The target is a CHC2 zinc finger domain-containing protein from an unclassified Faecalibacterium, possibly just one domain of it.

Target sequence: MSLYQKIKSAITVRQVGEMYGMEPDRHGMVCCPFHSDSDPSMKLNDTYYYCFGCGANGDAIDLTAKLFDLNPRQAAEKLASDFGLDPDKPPANAIALPPPSAA

Starting nanobody, numbered sequentially along the chain: QVQLVETGGGLVQAGGSLRLSCATSGFIDNALGTGWYRQAPGKERELVASIIDGDRTFYADSVKGRFTISRDNAKNTISLEMNSLKPDDTAVYYCNIVDFGGELKMNWGQGTQVTVSS

Modelled complex:
């Protein structure tokens, strides 16, 4: 199982948003960080995000890549580090994750 | 795949109005995201307007106050009322359905040409 497949099976896009400081409302909506909007316009769910204001969309890796200006491999490695995933072992789903380090 | 057919495009003078309509071959309900995009020659396709959760609407800054998106679930129709049209609104307009199921699925029509002359 590749690192990409492990991330997709272990981490929801909503969890990625919450890890990096987003606060989804009861409908899974946040203010989009990729365009100027005062109203929540970006939907986060288990497997994808989609912004109704600018059309940005993707999976957990895509969201991380866009948030931190990373290529897909760098984004997957960052997610593995921040969520405590071992590429060679099953994910530990109950582990509390550290906050992201300063850029 | 859901089929989408846009109608209502045409040639109109600046300051004029058009109403675009999108007929869908499948059922639409409040769980689906619906919207209109446009693409001018040599430019990327851009989001113009969208509806989610049945009644929450979003508009591109360039069309706010001039365009109104609506939908009629009973008729499987998504509409875009365009007023105070400008030459910069000239583009092919596409309606779009976003299915938020287990994977993100986006469905597009063939588009309808809107040309705004001065």
């Amino acid at each position: 199982m590749s690192l990409y497949q492990k991330i997709k099976s272990a981490i929801t896009v909503r969890q990625v948003g919450e890890m990096y400081g987003m606060e989804p409302d009861r409908h899974g909506m946040v203010c989009c960080p990729f365009h100027s909007d005062s109203d929540p316009s970006m939907k986060l769910n288990d497997t994808y995000y989609y912004c109704f204001g600018c059309g940005a969309n993707g999976d957990a890796i895509d969201l991380t890549a866009k948030l931190f200006d990373l290529n897909p491999r760098q984004a997957a490695e960052k997610l593995a580090s921040d969520f405590g995933l071992d590429p060679d072992k099953p994910p530990a789903n109950a582990i509390a994750l550290p906050p992201p380090s300063a850029a | 795949q859901v089929q989408l057919v846009e109608t209502g495009g045409g040639l109109v003078q600046a300051g004029g109005s058009l109403r675009l309509s999108c007929a869908t071959s499948g059922f639409i309900d409040n769980a689906l995201g619906t919207g209109w995009y446009r693409q001018a020659p040599g430019k990327e396709r851009e989001l113009v307007a969208s509806i989610i959760d049945g009644d929450r609407t979003f508009y591109a800054d360039s069309v706010k106050g001039r365009f109104t998106i609506s939908r009629d679930n009973a008729k499987n129709t998504i509409s875009l009322e365009m007023n105070s049209l400008k030459p910069d609104d000239t583009a092919v307009y596409y309606c779009n359905i976003v299915d938020f199921g287990g994977e993100l699925k986006m469905n597009w029509g063939q588009g309808t040409q809107v040309t705004v002359s001065s």

Every structure and binding outcome here is a computed prediction, and none comes from an experiment.

Q: The baseline, our best design so far, is the starting nanobody, which has no reliable pose and so no contacts to assign. Is a candidate with the CDR2 edit S50L predicted to be a stronger binder?

A: No, weaker. Leucine trades a small hydroxyl group for hydrophobic bulk, and the pose remains uncertain.

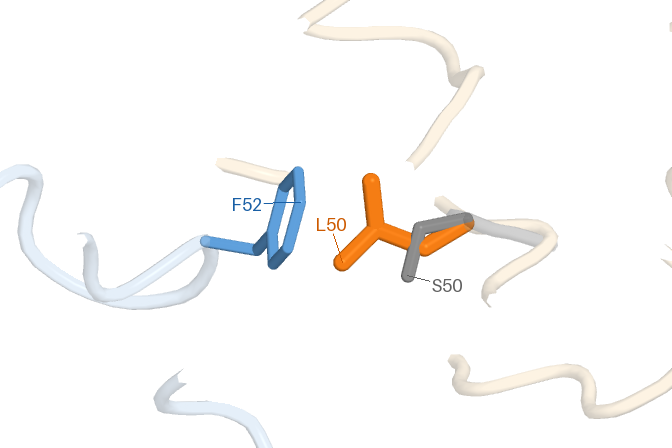
S50L near target F52, with the old side chain in gray, the new one in orange and target residues in blue. Here and below, any dashes link polar atoms that lie close in one sampled model; the text goes by what most predictions agree on, which may be fewer bonds.

Q: Does D53G+R56N, which removes opposite charges from CDR2, leave the target bound more firmly in the model?

A: No, less firmly. No dependable pose emerges, and neither edit can be blamed individually.

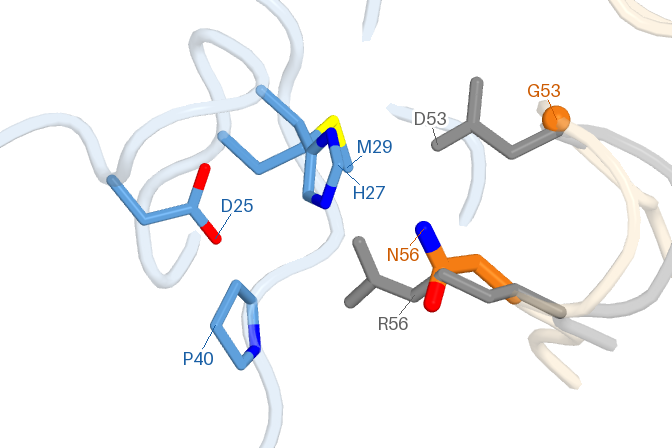
D53G+R56N with target D25, H27, M29 and P40.

Q: Does S50D, which puts an acid in CDR2, improve predicted binding?

A: No, it binds worse in the model. Without a trustworthy pose, contacts cannot tell us why.

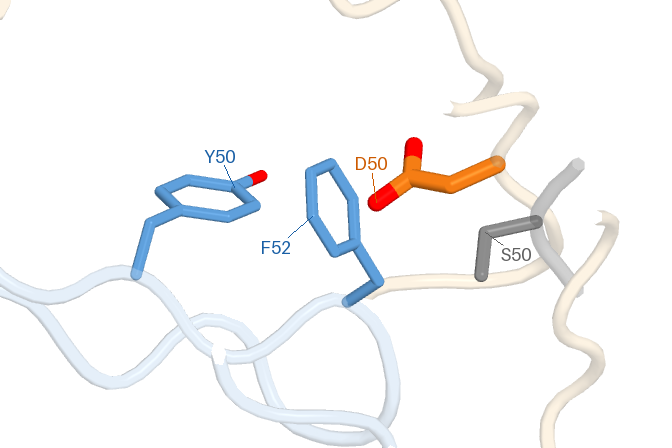
S50D with target Y50 and F52.

Q: Suppose we claim that R56W, exchanging a positive charge in CDR2 for a broad aromatic ring, gives a better predicted binder. Agree or disagree?

A: Disagree; it is predicted to bind worse, and its placement stays unresolved.

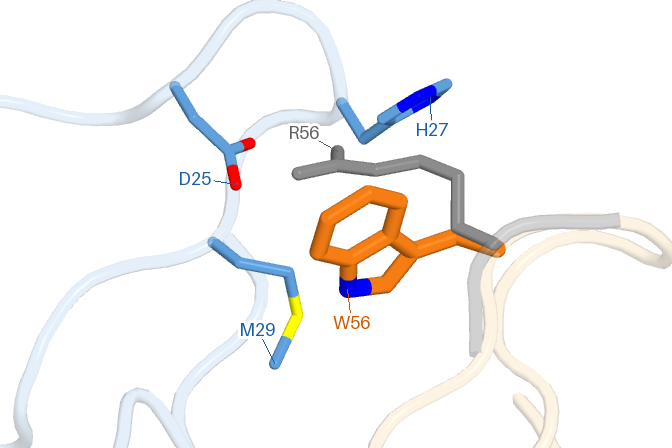
R56W with target D25, H27 and M29.

Q: In CDR3, L104Y swaps a branched aliphatic side chain for a phenol. Is modelled binding better or worse than the baseline's?

A: Worse. The larger side chain brings no settled pose.

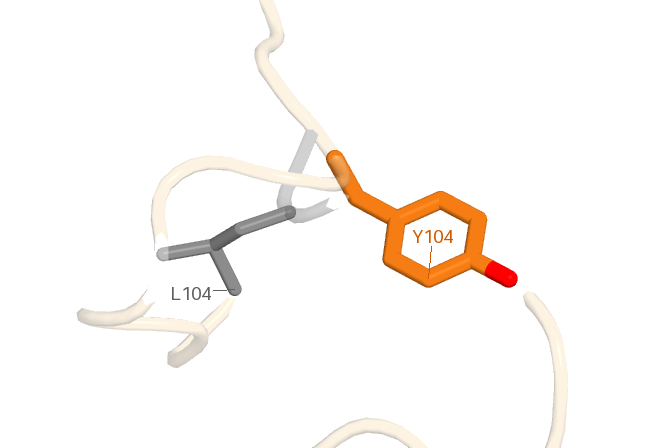
A close view of L104Y.

Q: Might G33T+D53E, adding a side chain in CDR1 and lengthening an acid in CDR2, make a weaker predicted binder?

A: Yes, a weaker one. The pose is still uncertain, and the two effects cannot be separated.

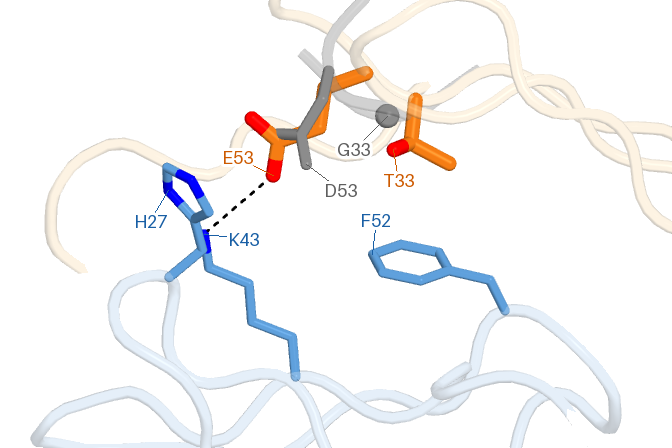
G33T+D53E with target H27, K43 and F52.

Q: F58S+F100S replaces aromatic rings in CDR2 and CDR3 with serines. Is this candidate expected to bind more strongly than the baseline?

A: No, more weakly. Losing hydrophobic surface may be the cost, though there is no reliable pose to check that against.

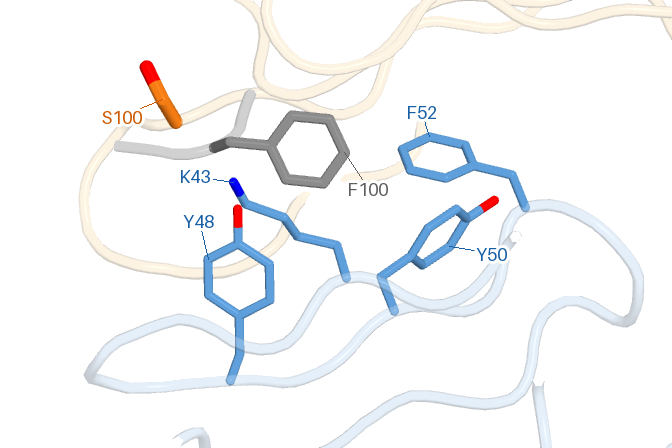
The F100S edit with target K43, Y48, Y50 and F52.

Q: Does V98I, one extra carbon in CDR3, give a firmer predicted hold on the target?

A: No, about as firm. This conservative edit leaves the pose unresolved, and we keep valine.

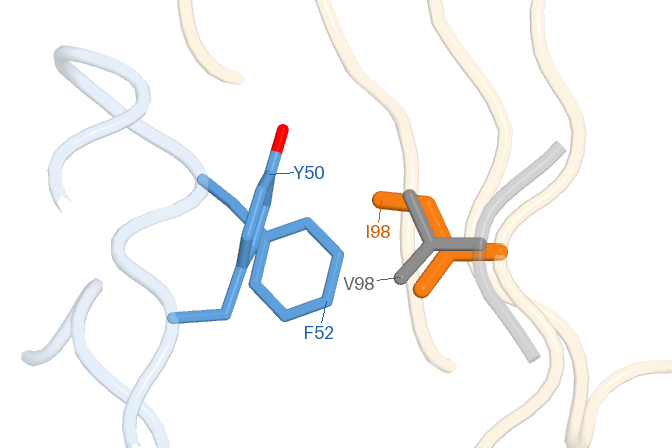
V98I with target Y50 and F52.

Q: Does L104H, placing a polar ring in CDR3, help computed binding?

A: No, it comes out worse, again without a credible pose. Neither ring tried here matches leucine.

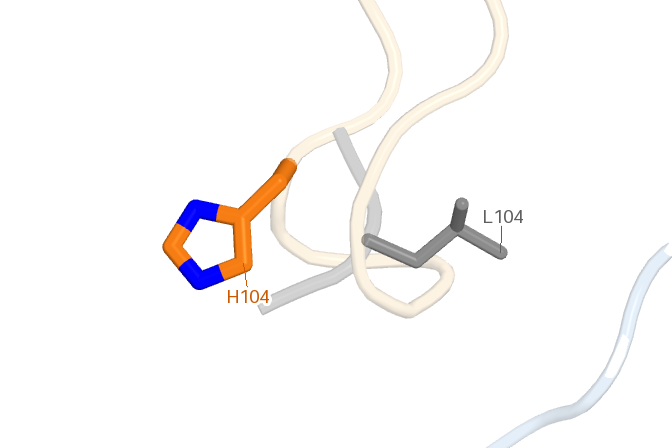
A close view of L104H.

Q: Take the claim that S50K, a long positive side chain in CDR2, beats the baseline in predicted binding. Do you agree?

A: Disagree; it does worse and has no clear placement. Leucine, aspartate and lysine all trail serine, which suggests that small size matters here.

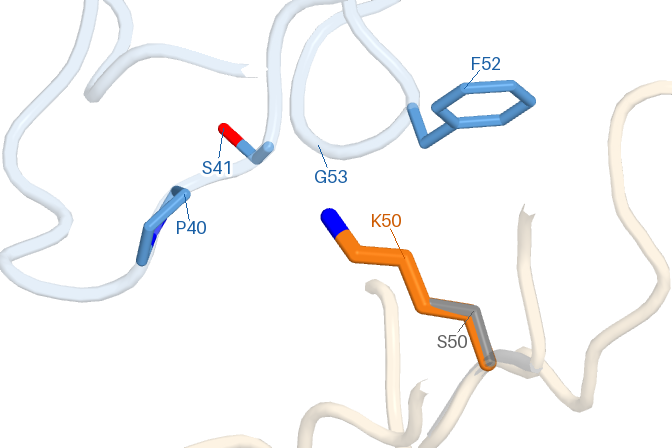
S50K with target P40, S41, F52 and G53.

Q: D99Y+G101S removes an acid and a flexible glycine from CDR3. Is predicted binding better or worse?

A: Worse. With the pose undetermined, contacts offer no explanation, and the baseline is still the starting nanobody.

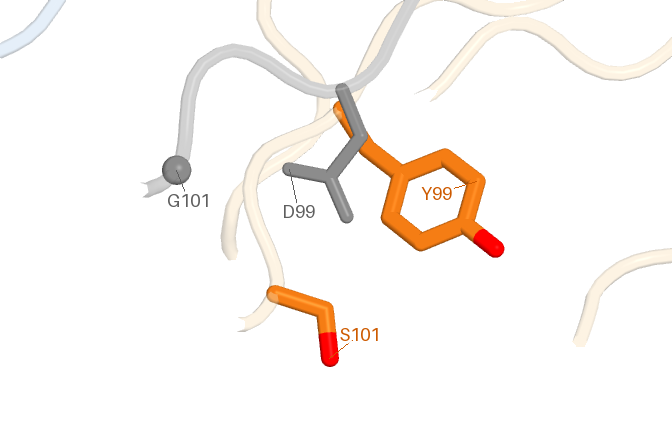
A close view of D99Y+G101S.

Q: Might L32D+G54Y, an acid in CDR1 and an aromatic ring in CDR2, weaken predicted binding?

A: It is stronger, in fact, and a defined pose appears. Binder D32 forms a salt bridge with target K43, while binder Y54 rests against target H27. Charge pairing and ring packing plausibly anchor the loops, though we cannot divide the credit. Both edits enter the baseline.

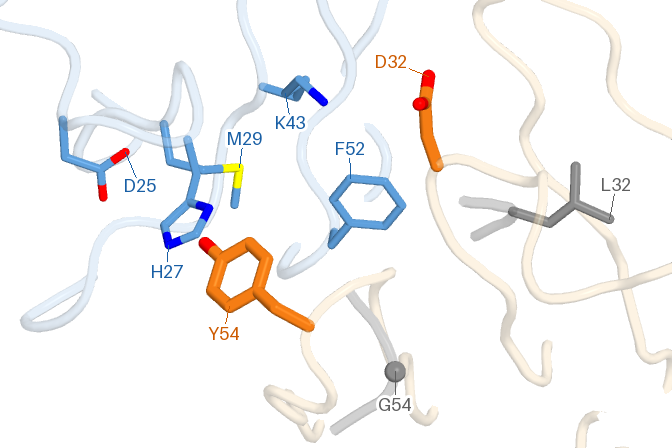
L32D+G54Y with target D25, H27, M29, K43 and F52.

Q: Binder G33 in CDR1 only grazes target F52. Is the G33D candidate a stronger predicted binder than the baseline?

A: No, weaker, and the pose becomes unreliable. A carboxylate is probably ill suited to a close position beside a hydrophobic ring.

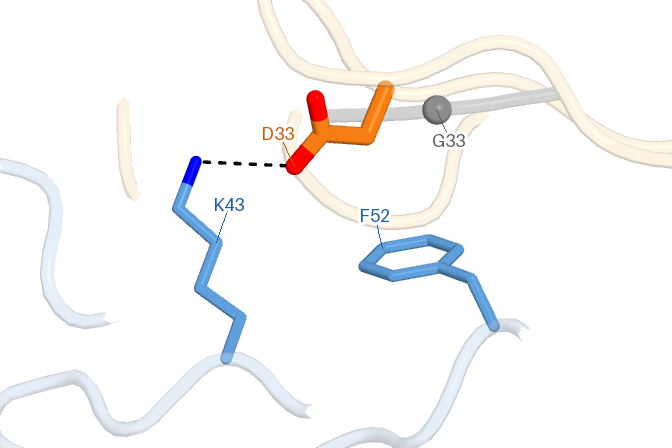
G33D with target K43 and F52.

Q: Binder F100 in CDR3 lies against target Y48 and Y50. Does F100M leave the target more firmly bound in the model?

A: Yes, more firmly. M100 keeps those contacts, reaches target K43 and makes a backbone hydrogen bond to target N45. Binder G101 also gains a backbone hydrogen bond to target Y48. Flexible methionine may let the loop settle better than a rigid ring does, while still supplying hydrophobic surface. F100M is carried forward.

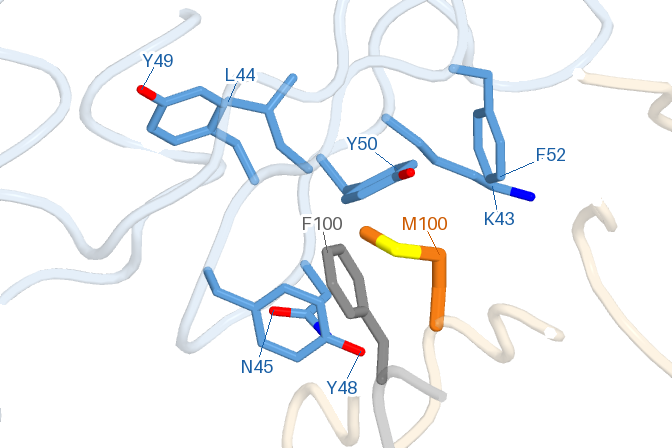
F100M with target K43, N45, Y48, Y49, Y50 and F52.

Q: Does G33V, adding a hydrophobic branch where the binder's glycine brushes target F52, improve predicted binding?

A: No, it is far worse. V33 does pack against target F52, but the pose shifts. Binder Y37, I52 and M100 gain packing with target Y50, S41 and M29, respectively. Meanwhile binder D32 loses its salt bridge to target K43, binder Y37 its hydrogen bond to target Y50, and binder L47 its contact with target C54. Making room for valine seems to cost more than the new packing repays.

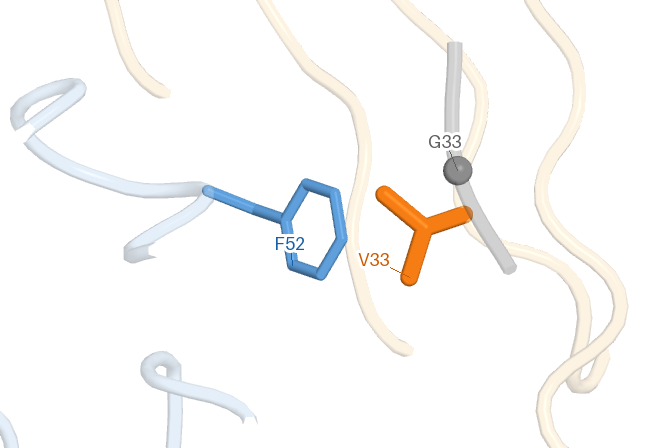
G33V with target F52.

Q: Binder R56 in CDR2 lies against target D39 and hydrogen-bonds to the backbone of target P40. The claim is that R56D improves on the baseline in the model. Agree or disagree?

A: Disagree; predicted binding is far worse, with no dependable pose. Aspartate lacks arginine's reach and hydrogen-bond donors, and would bring negative charge toward target D39. The tryptophan and asparagine tried earlier also lack that long, positive side chain, although those candidates had no clear pose.

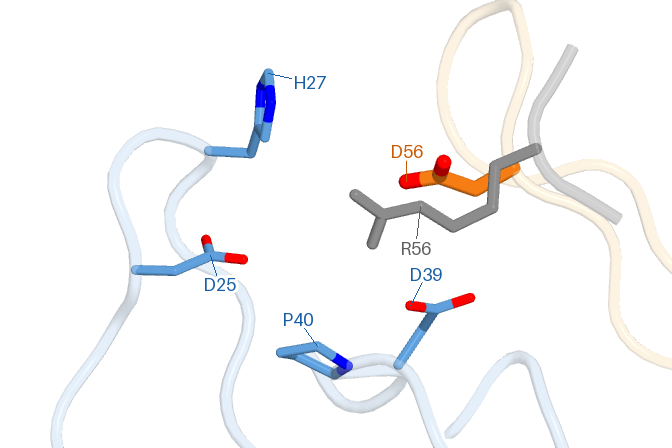
R56D with target D25, H27, D39 and P40.

Q: Binder D32 in CDR1 pairs with target K43. Does D32K leave predicted binding better or worse?

A: Worse. K32 finds no lasting partner, and other packing goes too: binder Y54 with target H27, binder V98 with target F52, and binder M100 with target Y50. Replacing attraction with like charges probably loosens the wider interface, which supports a role for the salt bridge.

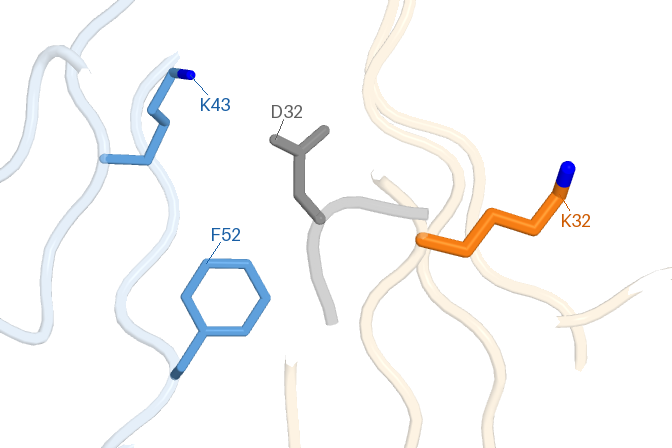
D32K with target K43 and F52.

Q: Binder E103 in CDR3 makes only glancing contact with target Y48. Might E103G give a weaker predicted binder?

A: No, a stronger one. G103 forms a backbone hydrogen bond to target N45, although binder M100 and G101 lose their contacts with target Y48. Glycine's freedom may let the loop turn toward N45 while shedding a charge that did little. E103G joins the baseline.

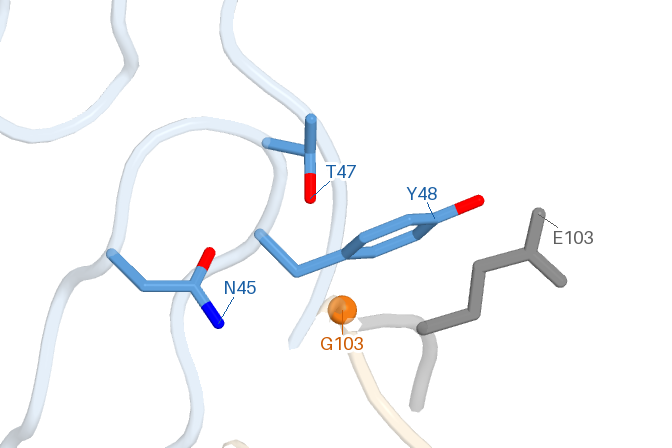
E103G with target N45, T47 and Y48.

Q: Binder G33 still just skims target F52. Is the G33L candidate, with a large hydrophobic side chain there, predicted to bind more strongly?

A: No, far more weakly, and it has no reliable pose. Aspartate, valine and leucine each lose to glycine, as did threonine in a paired edit. The likeliest reading is that the site has little room, or that CDR1 needs glycine's backbone flexibility.

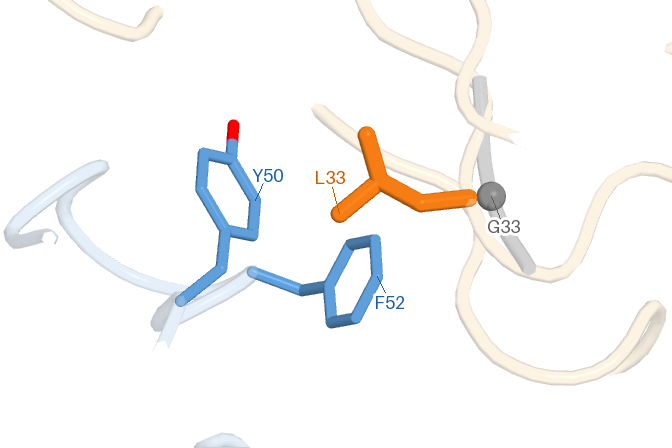
G33L with target Y50 and F52.

The best design overall is L32D+G54Y+F100M+E103G. It is predicted to bind far better than the starting nanobody, with moderate confidence in its modelled interface.

Final sequence: QVQLVETGGGLVQAGGSLRLSCATSGFIDNADGTGWYRQAPGKERELVASIIDYDRTFYADSVKGRFTISRDNAKNTISLEMNSLKPDDTAVYYCNIVDMGGGLKMNWGQGTQVTVSS

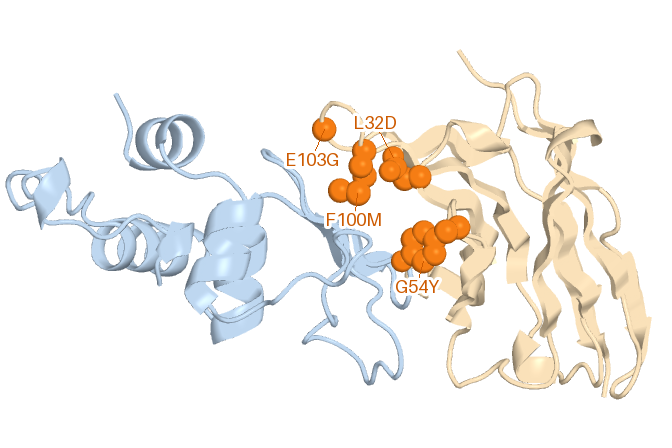
The final complex, with the target in pale blue, the binder in pale orange and side chains that differ from the start as orange spheres.

The predictions favor a binder that covers the target's exposed aromatics, Y50 and F52, with mostly hydrophobic side chains. Binder V98, M100, L104 and M106 lie against target Y50, and the framework's Y37 hydrogen-bonds to it. Binder L47, S50, I52, F58 and V98 surround target F52, with the small S50 also hydrogen-bonding to its backbone. Binder L104 reaches target Y48 and N57 as well. Several of these positions were never varied, so their roles rest on the modelled pose alone.

Around that core, the predictions favor an acid at binder position 32 facing target K43, tyrosine at 54 against target H27 (tested only together with L32D), and arginine at 56 beside target D39. In CDR3 they prefer a flexible methionine at 100 and glycine at 103, whose backbones hydrogen-bond to target N45.

They disfavor a positive charge at binder position 32, a negative one at 56, and every side chain tried at 33, however inviting nearby target F52 looks. More tentatively, since those candidates lacked reliable poses, they also argue against enlarging binder S50 or putting a ring in place of binder L104.